Interviewer: This site on FliS, a flagellar secretion chaperone from Bacillota, sets greasy helical side chains beside acidic ones. How does an antibody cover the first kind without leaving the second short of polar partners?

The target sequence is MAPNNAYAQYRENSVYTAAPEDLMLMLYNGLVKFLMQAQMSICDKRIEKAGECIIKAQDIISEFRYTLDRKYEISCQLDLLYDYMHRRLVEANIKKDEEIVKEILGHAKELRDTWENASKLAKQQQKKSADTQMAK

The starting Fv is VH: QVQLVQSGAEVKKPGASVKVSCKASGYTRRFYLINWVRQAPGQGLEWMGWIYPKFGLTDYAQKVQGRVTMTADTSTSTAYMDLRSLRSDDTAVYYCARSPRYYSDSGLDVWGQGTTVTVSS VL: DIVMTQTPLSLSVTPGQPASISCKSSESLIDLFGVNALYWYLQKPGQPPQLLIYEGSNRASGVPDRFSGSGSGTDFTLKISRVEAEDVGIYYCMQEIYLPLTFGQGTKVEIK

Here is the predicted structure of the unmutated complex.
Amino acid sequence: MAPNNAYAQYRENSVYTAAPEDLMLMLYNGLVKFLMQAQMSICDKRIEKAGECIIKAQDIISEFRYTLDRKYEISCQLDLLYDYMHRRLVEANIKKDEEIVKEILGHAKELRDTWENASKLAKQQQKKSADTQMAK
Amino acid sequence: QVQLVQSGAEVKKPGASVKVSCKASGYTRRFYLINWVRQAPGQGLEWMGWIYPKFGLTDYAQKVQGRVTMTADTSTSTAYMDLRSLRSDDTAVYYCARSPRYYSDSGLDVWGQGTTVTVSS
Amino acid sequence: DIVMTQTPLSLSVTPGQPASISCKSSESLIDLFGVNALYWYLQKPGQPPQLLIYEGSNRASGVPDRFSGSGSGTDFTLKISRVEAEDVGIYYCMQEIYLPLTFGQGTKVEIK
Repeated sequence: MAPNNAYAQYRENSVYTAAPEDLMLMLYNGLVKFLMQAQMSICDKRIEKAGECIIKAQDIISEFRYTLDRKYEISCQLDLLYDYMHRRLVEANIKKDEEIVKEILGHAKELRDTWENASKLAKQQQKKSADTQMAK
Repeated sequence: QVQLVQSGAEVKKPGASVKVSCKASGYTRRFYLINWVRQAPGQGLEWMGWIYPKFGLTDYAQKVQGRVTMTADTSTSTAYMDLRSLRSDDTAVYYCARSPRYYSDSGLDVWGQGTTVTVSS
Repeated sequence: DIVMTQTPLSLSVTPGQPASISCKSSESLIDLFGVNALYWYLQKPGQPPQLLIYEGSNRASGVPDRFSGSGSGTDFTLKISRVEAEDVGIYYCMQEIYLPLTFGQGTKVEIK
């Protein structure tokens, strides 16, 4: 179950979520941070720290899924991606598998970058609209 | 019926630090942000930053970046704001305020009573 | 940073008369969902601020219906249909679309 198409739909169709744009960016940055710390902790054989970081990453993913459940209907593919990431992290935590963490970190970085780009485009559209209203 | 109860007033000298606490009681949504807002005597409201207690994630206003640390202890439902290298223009009432995670419930809907911090030589 | 500009900064009102406060933002406050991220607060003497209006026009729980919010985008208005003694204080608008969160300068409302 490889939900690669979710990234394309995420880019084309603005994400509908209950959270403000800057809060979502904070959460994506947090997700990347905890996954990086988990990867480093596994490499350094700090197993308890690795587990803590994986759980925090999973909790952020759960926040994203909860936000989807309370907002506009959006792509099922984005929810499938979040579910996939969560399930892989369960396996990573059981096995302390650095390669699974590295895979999910890749997805997290792409999601963050996509959200950040979408936010910049939305801000540009809002500024354009405001400037037009002020000029009239 | 959520309440935010803050620690008591503080008097400090320039160069010192202050740590203000904000304890949430009553029904508390699992997912919310704690904001810190200050008000100098006779002045308006200035946002200092926020923390997502569950994850320990923060954003700070540029003016206080580098001097402030916001933390939270979820086991006691208490948030903290530590402001270092105090100056006389840090004299203010410091409020904590909750913003819900959901956008439809957004805004600073519950405020603490405020903590007066006086910085004087 | 989004600049929030309130007018007037001070308002003296005869009891029972209407009052109106303007708030203008330097950028549109319409979010990705078409909702205005604009909020009104009242700070009564000696008290913390309290939420009056959320998302431009919705009254917070327990707020009397003499308070109403209107406007969209960059121009917003708070109206009090009949000012009462308990309405004395400083009114602030605030935006929550981009960090840092920013407030207007405040409008002090007094009774003549």

Designer: It starts with heavy Y52, F55 and L57 gathered around target L27, while heavy R101 pairs with target E63. Numbering is sequential along each chain. Every structure and binding effect here is computed, and none is measured.

Interviewer: Should heavy Y103->R and D105->R go into affinity maturation?

Designer: Yes, they are predicted to boost binding, and both enter the parent sequence, our running best. Heavy Y103 rests against target A18 and P20, whereas the arginine makes a backbone-to-backbone hydrogen bond with A18. Heavy 105 has no steady contact before or after. Added positive charge may suit this acidic site, but neither mutation is tested alone.

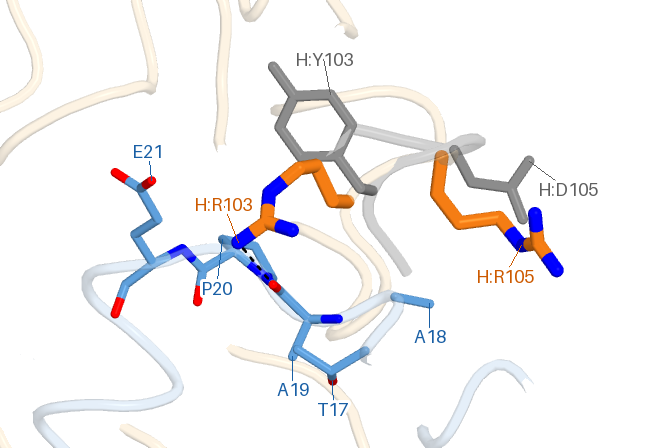
Heavy Y103->R and D105->R near target A18, P20 and E21, with old side chains gray, new ones orange and target residues blue. Only one of the repeated predictions is pictured each time, with dashes for its possible hydrogen bonds; only those that persist from model to model count as bonds in the text.

Interviewer: Do heavy Y52->I and Y102->S sacrifice binding strength?

Designer: No, predicted strength is about the same, and the parent sequence stays. Isoleucine keeps the tyrosine's packing against target L23, M26 and L27 but loses its hydrogen bond to E63. Heavy Y102 lies against target A18 and T67, while serine only grazes A18. Heavy F55 gains target F34, which may compensate.

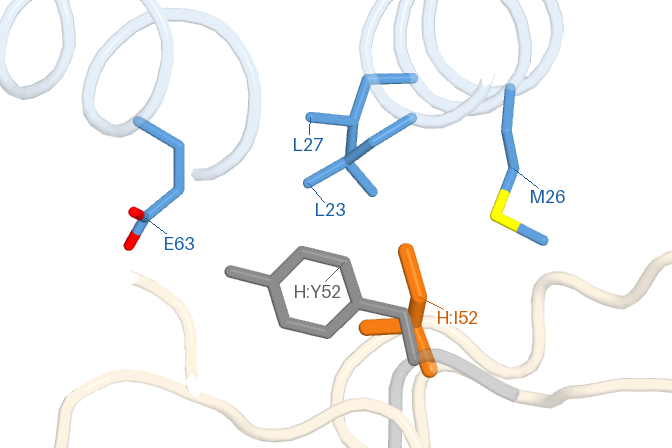
Heavy Y52->I beside target L23, M26, L27 and E63.

Interviewer: Does light L32->G do anything to binding?

Designer: Yes, it strengthens predicted binding and is carried forward. Leucine contacts target S14 and E21, while glycine just brushes V15, and heavy F55 picks up target F34. Less bulk or a freer backbone may let the loop settle better.

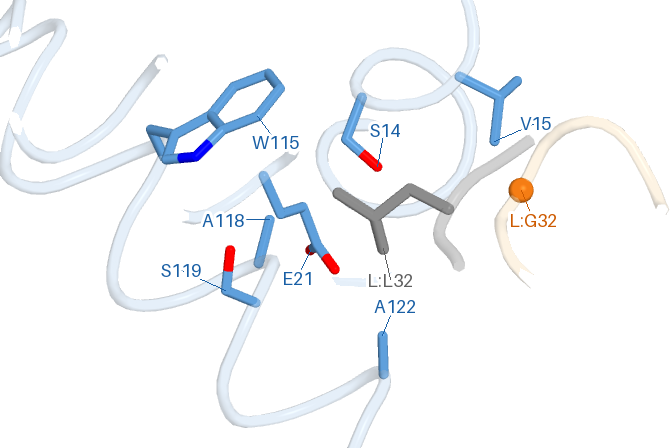
Light L32->G near target S14, V15, E21 and W115.

Interviewer: Should heavy Y52->F and F55->L be adopted?

Designer: No, they are predicted to undermine binding severely. Heavy 52 loses target L23, M26 and the E63 hydrogen bond, keeping only L27. Heavy 55 trades target L27, D59 and E63 for K56. New salt bridges from heavy R30 and K54 to target D59 apparently cannot make up the loss.

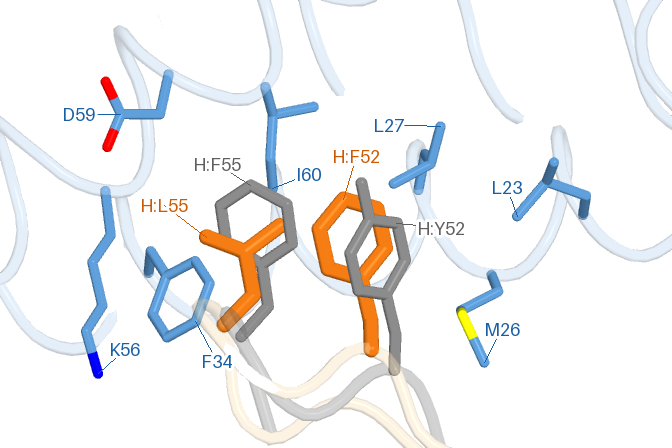
Heavy Y52->F and F55->L among target L27, F34, K56 and I60.

Interviewer: Do heavy R101->Y and light I97->L cost binding strength?

Designer: Yes, modelled strength falls. Tyrosine reaches target L23 but gives up the arginine's salt bridge to E63, a plausible cause. Light 97 hardly meets target D22 in either form, though it may share the blame.

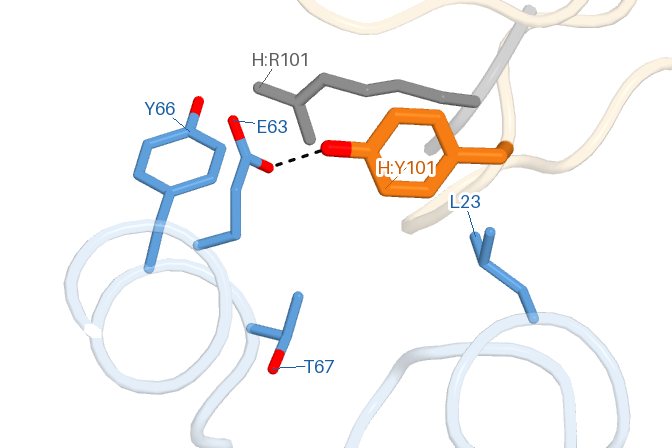
Heavy R101->Y near target L23, E63, Y66 and T67.

Interviewer: Does heavy R101->Y with light Y98->E affect binding?

Designer: Yes, predicted binding weakens greatly, and the complex is too uncertain to show new contacts. The pair removes the arginine that bridges to target E63 and the tyrosine that lies on target K123 and hydrogen-bonds to Q126. Losing a hold on each chain may be too much.

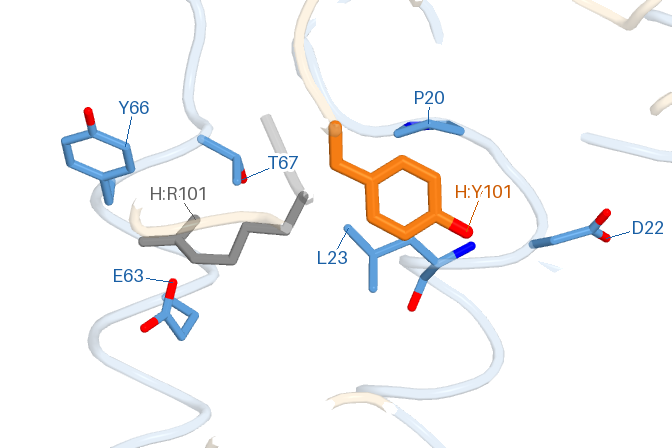
Heavy R101->Y with target P20, D22, L23 and E63.

Interviewer: Should heavy L57->H and light L99->I go forward?

Designer: No, they are expected to damage binding badly, and no reliable arrangement emerges. Heavy L57 nestles among target M26, L27, G30 and F34, where polar histidine may fit poorly. Light L99 touches target D22 and hydrogen-bonds to it through the backbone, which isoleucine's branching could disturb.

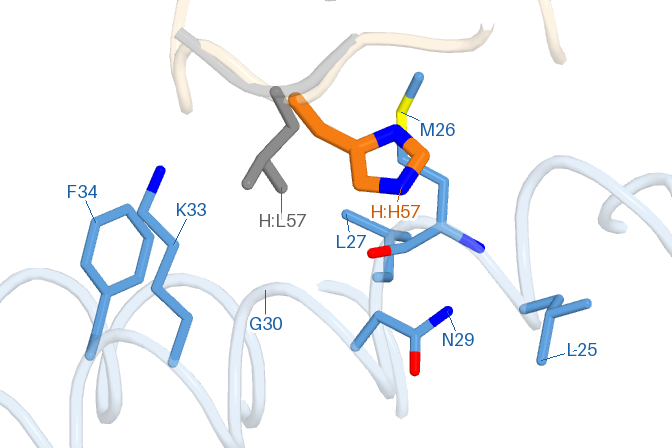
Heavy L57->H, laid onto the parent sequence's pose, near target M26, L27, G30 and F34.

Interviewer: Does heavy L57->Y alone sacrifice strength?

Designer: Yes, predicted strength drops sharply, leaving the antibody's placement uncertain. The hollow that leucine occupies over target G30 probably suits a compact, nonpolar side chain better than either polar ring.

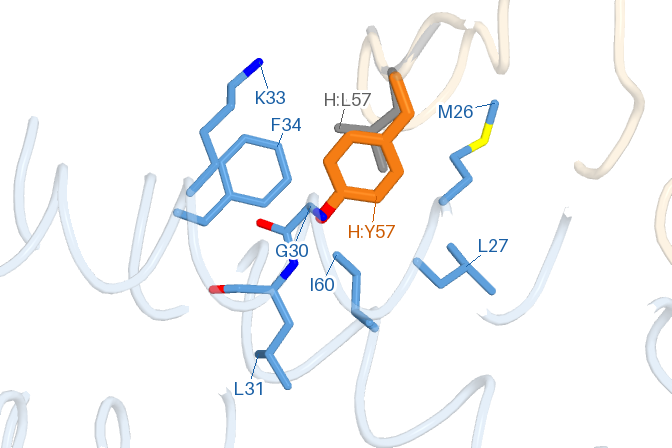
Heavy L57->Y, laid onto the parent sequence's pose, near target M26, G30, K33 and F34.

Interviewer: Does heavy D59->M make any difference?

Designer: Yes, computed binding is far weaker, with no trustworthy pose. The aspartate only skims target M26, so its contacts do not explain the loss.

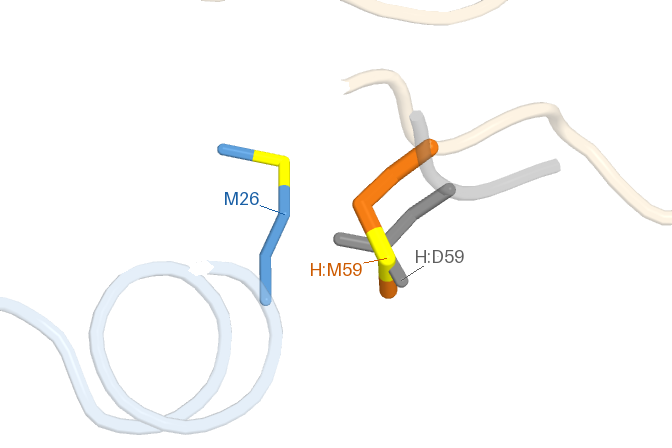
Heavy D59->M beside target M26.

Interviewer: Should heavy L33->F and R103->T go into affinity maturation?

Designer: No, they are predicted to undermine binding heavily, and the new contacts are unresolved. Heavy L33 sits against target L23, and heavy R103 against target A18. Phenylalanine may crowd its spot, but this round cannot separate the mutations.

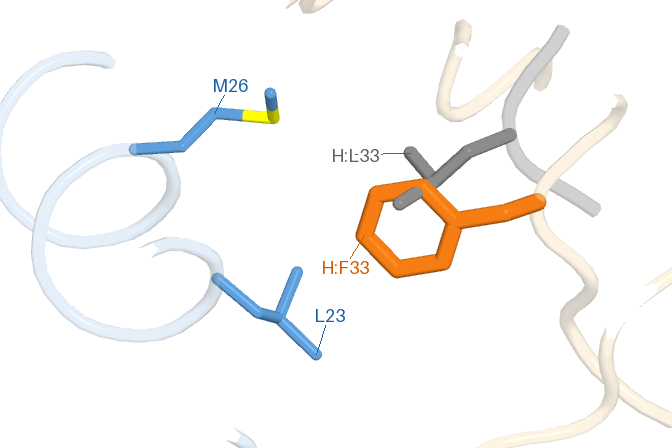
Heavy L33->F near target L23 and M26.

Interviewer: Does heavy R103->K give up any strength?

Designer: Yes, a great deal in the prediction. Lysine keeps both the charge and the contact with target A18, and heavy F31 gains target E63. The contacts offer no explanation, but positive charge alone seems insufficient here.

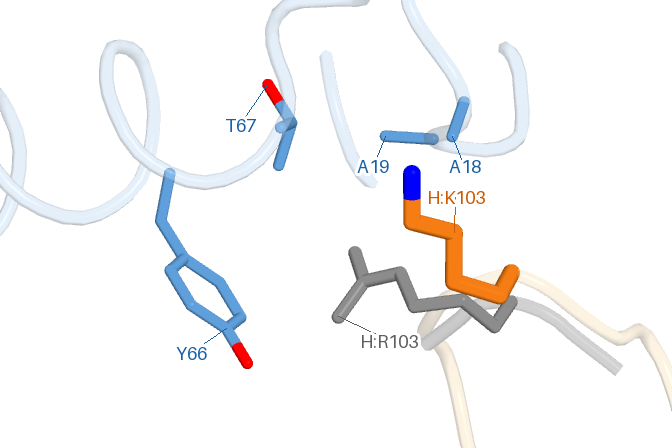
Heavy R103->K near target A18, A19, Y66 and T67.

Interviewer: Do heavy L33->W and light G32->I do anything to binding?

Designer: Yes, they weaken modelled binding greatly, and no dependable pose results. Both add bulk, one by target L23 and the other by target V15. Crowding would fit the earlier rounds at both positions, though either mutation could be responsible.

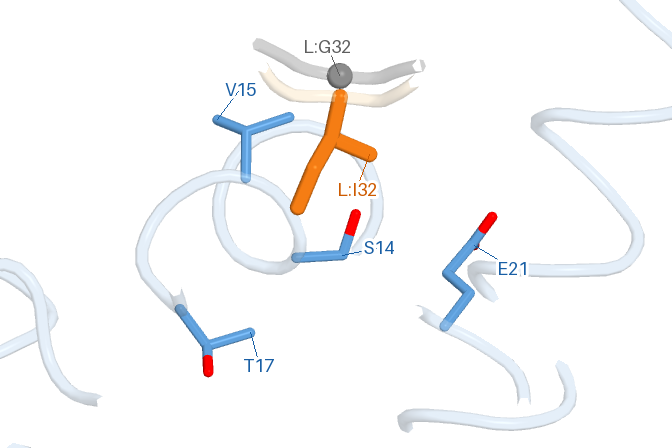
Light G32->I, laid onto the parent sequence's pose, near target S14, V15, T17 and E21.

Interviewer: Should heavy Y52->F go forward by itself?

Designer: No, predicted binding suffers severely. Without the hydroxyl, the hydrogen bond to target E63 goes, as does contact with M26. Heavy W50 also loses target D22, although heavy K54 gains a salt bridge to target D59. Isoleucine lacks that hydrogen bond too, yet is tolerated alongside heavy Y102->S in an earlier parent sequence. It keeps target M26, so packing may matter as well as the hydroxyl.

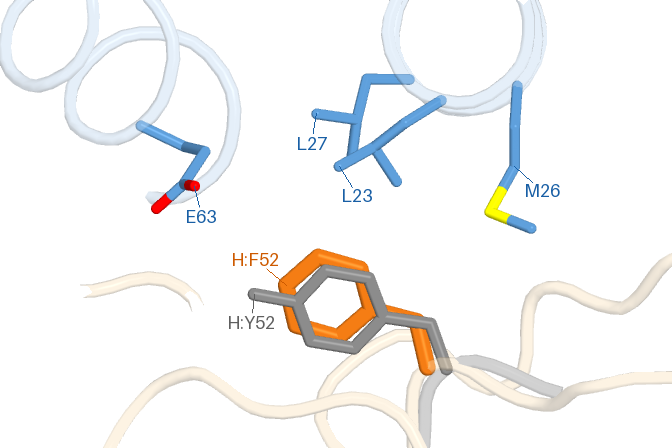
Heavy Y52->F beside target L23, M26, L27 and E63.

Interviewer: Does light F33->R sacrifice binding strength?

Designer: No, predicted strength improves, and it joins the parent sequence. Phenylalanine leans on target V15 and T17, whereas arginine finds no steady partner. Elsewhere, light S72 gains a backbone hydrogen bond to target Q133, and heavy F55 loses target E63. The benefit may be indirect, through a shift in how the antibody sits.

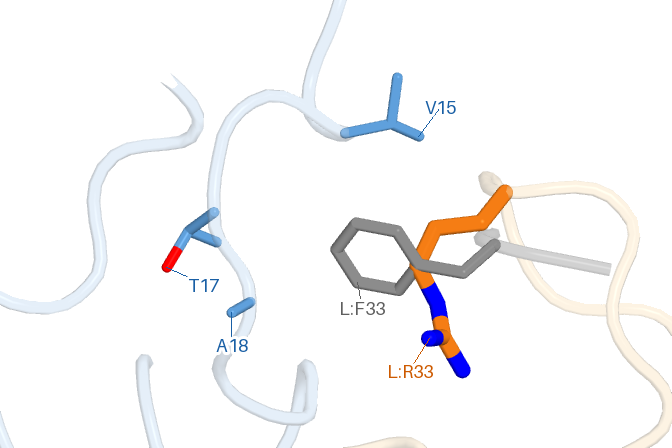
Light F33->R near target V15, T17 and A18.

Interviewer: Do heavy R29->F and the reversal light R33->F change binding?

Designer: Yes, they strengthen computed binding, and both are kept. Light F33 regains target V15, while heavy 29 has no steady contact either way. Heavy K54 moves from target D59 to a salt bridge with E63, and heavy Y102 gains target A19 and a hydrogen bond to E63. Heavy L33 and W50 lose target L23. Only heavy R29->F distinguishes this design from the one kept in round three, so it appears to help, perhaps by repositioning neighboring loops.

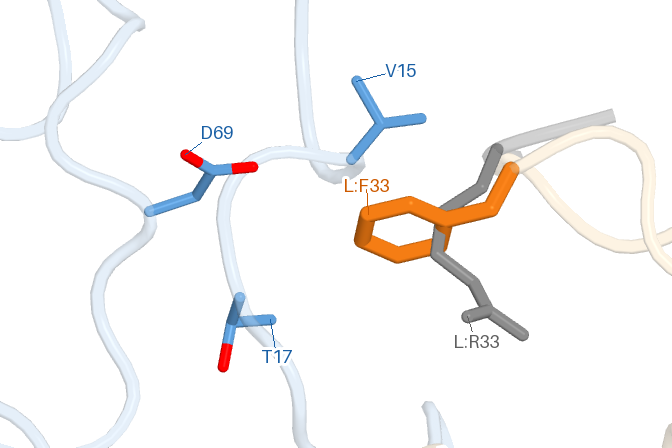
Light R33->F near target V15, T17 and D69.

Interviewer: Should heavy R101->Y with light E27->Q be adopted?

Designer: No, predicted binding is far poorer. Tyrosine contacts target L23 and E63, replacing the E63 salt bridge with a hydrogen bond. Light 27 stays against target K127. Despite some new contacts elsewhere, heavy W50 loses target D22 and M26, and heavy Y52 no longer packs against target E63. Every pairing with heavy R101->Y fares worse, suggesting that the charge matters, though that mutation never appears alone.

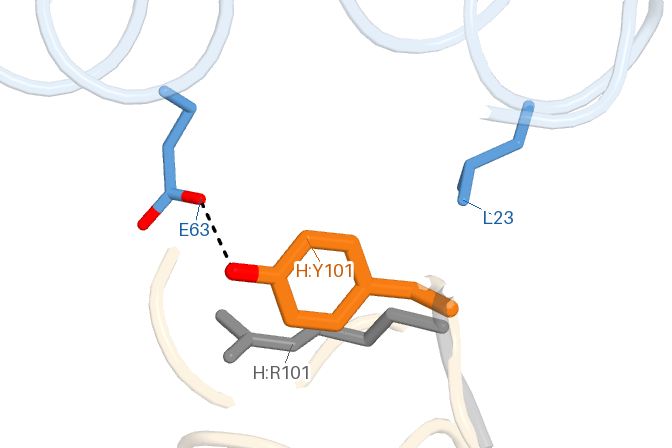
Heavy R101->Y beside target L23 and E63.

Interviewer: Which design comes out best overall?

Designer: The one carrying heavy R29->F, Y103->R and D105->R with light L32->G, which is predicted to bind far better than the start and has a confidently modelled interface.

Its sequence is VH: QVQLVQSGAEVKKPGASVKVSCKASGYTFRFYLINWVRQAPGQGLEWMGWIYPKFGLTDYAQKVQGRVTMTADTSTSTAYMDLRSLRSDDTAVYYCARSPRYRSRSGLDVWGQGTTVTVSS VL: DIVMTQTPLSLSVTPGQPASISCKSSESLIDGFGVNALYWYLQKPGQPPQLLIYEGSNRASGVPDRFSGSGSGTDFTLKISRVEAEDVGIYYCMQEIYLPLTFGQGTKVEIK

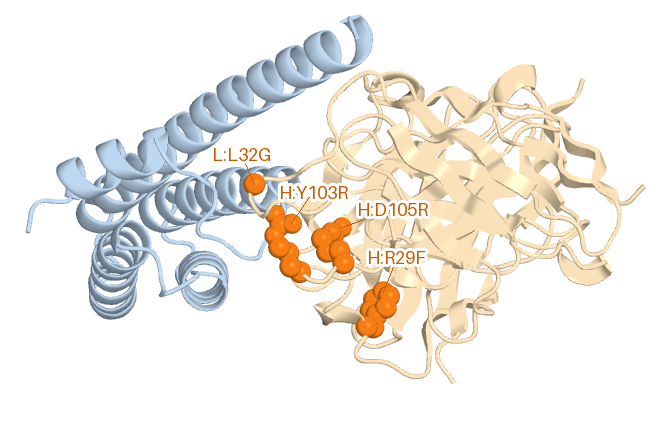
The final complex, with the target pale blue, the binder pale orange and side chains that differ from the start as orange spheres.

Interviewer: What does this target want from a binder?

Designer: The predictions favor close-fitting hydrophobic cover over target L23, M26, L27 and F34, supplied by aromatic heavy W50, Y52 and F55 and compact heavy L57. Beside that patch, target E63 takes positive charges from heavy K54 and R101 and hydrogen bonds from heavy Y52 and Y102. Around the edges, heavy R103 holds target A18, light L99 meets target D22, and the ring of light Y98 lies along target K123 and Q126.

They also favor glycine at light 32, phenylalanine at heavy 29 and aspartate at heavy 59, despite little or no direct contact. The clearest mutations to avoid are heavy Y52->F, L57->Y, D59->M and R103->K, even though the first and last look conservative. On the less certain evidence of paired mutations, the predictions also discourage large rings at heavy 33 and giving up the charge at heavy 101.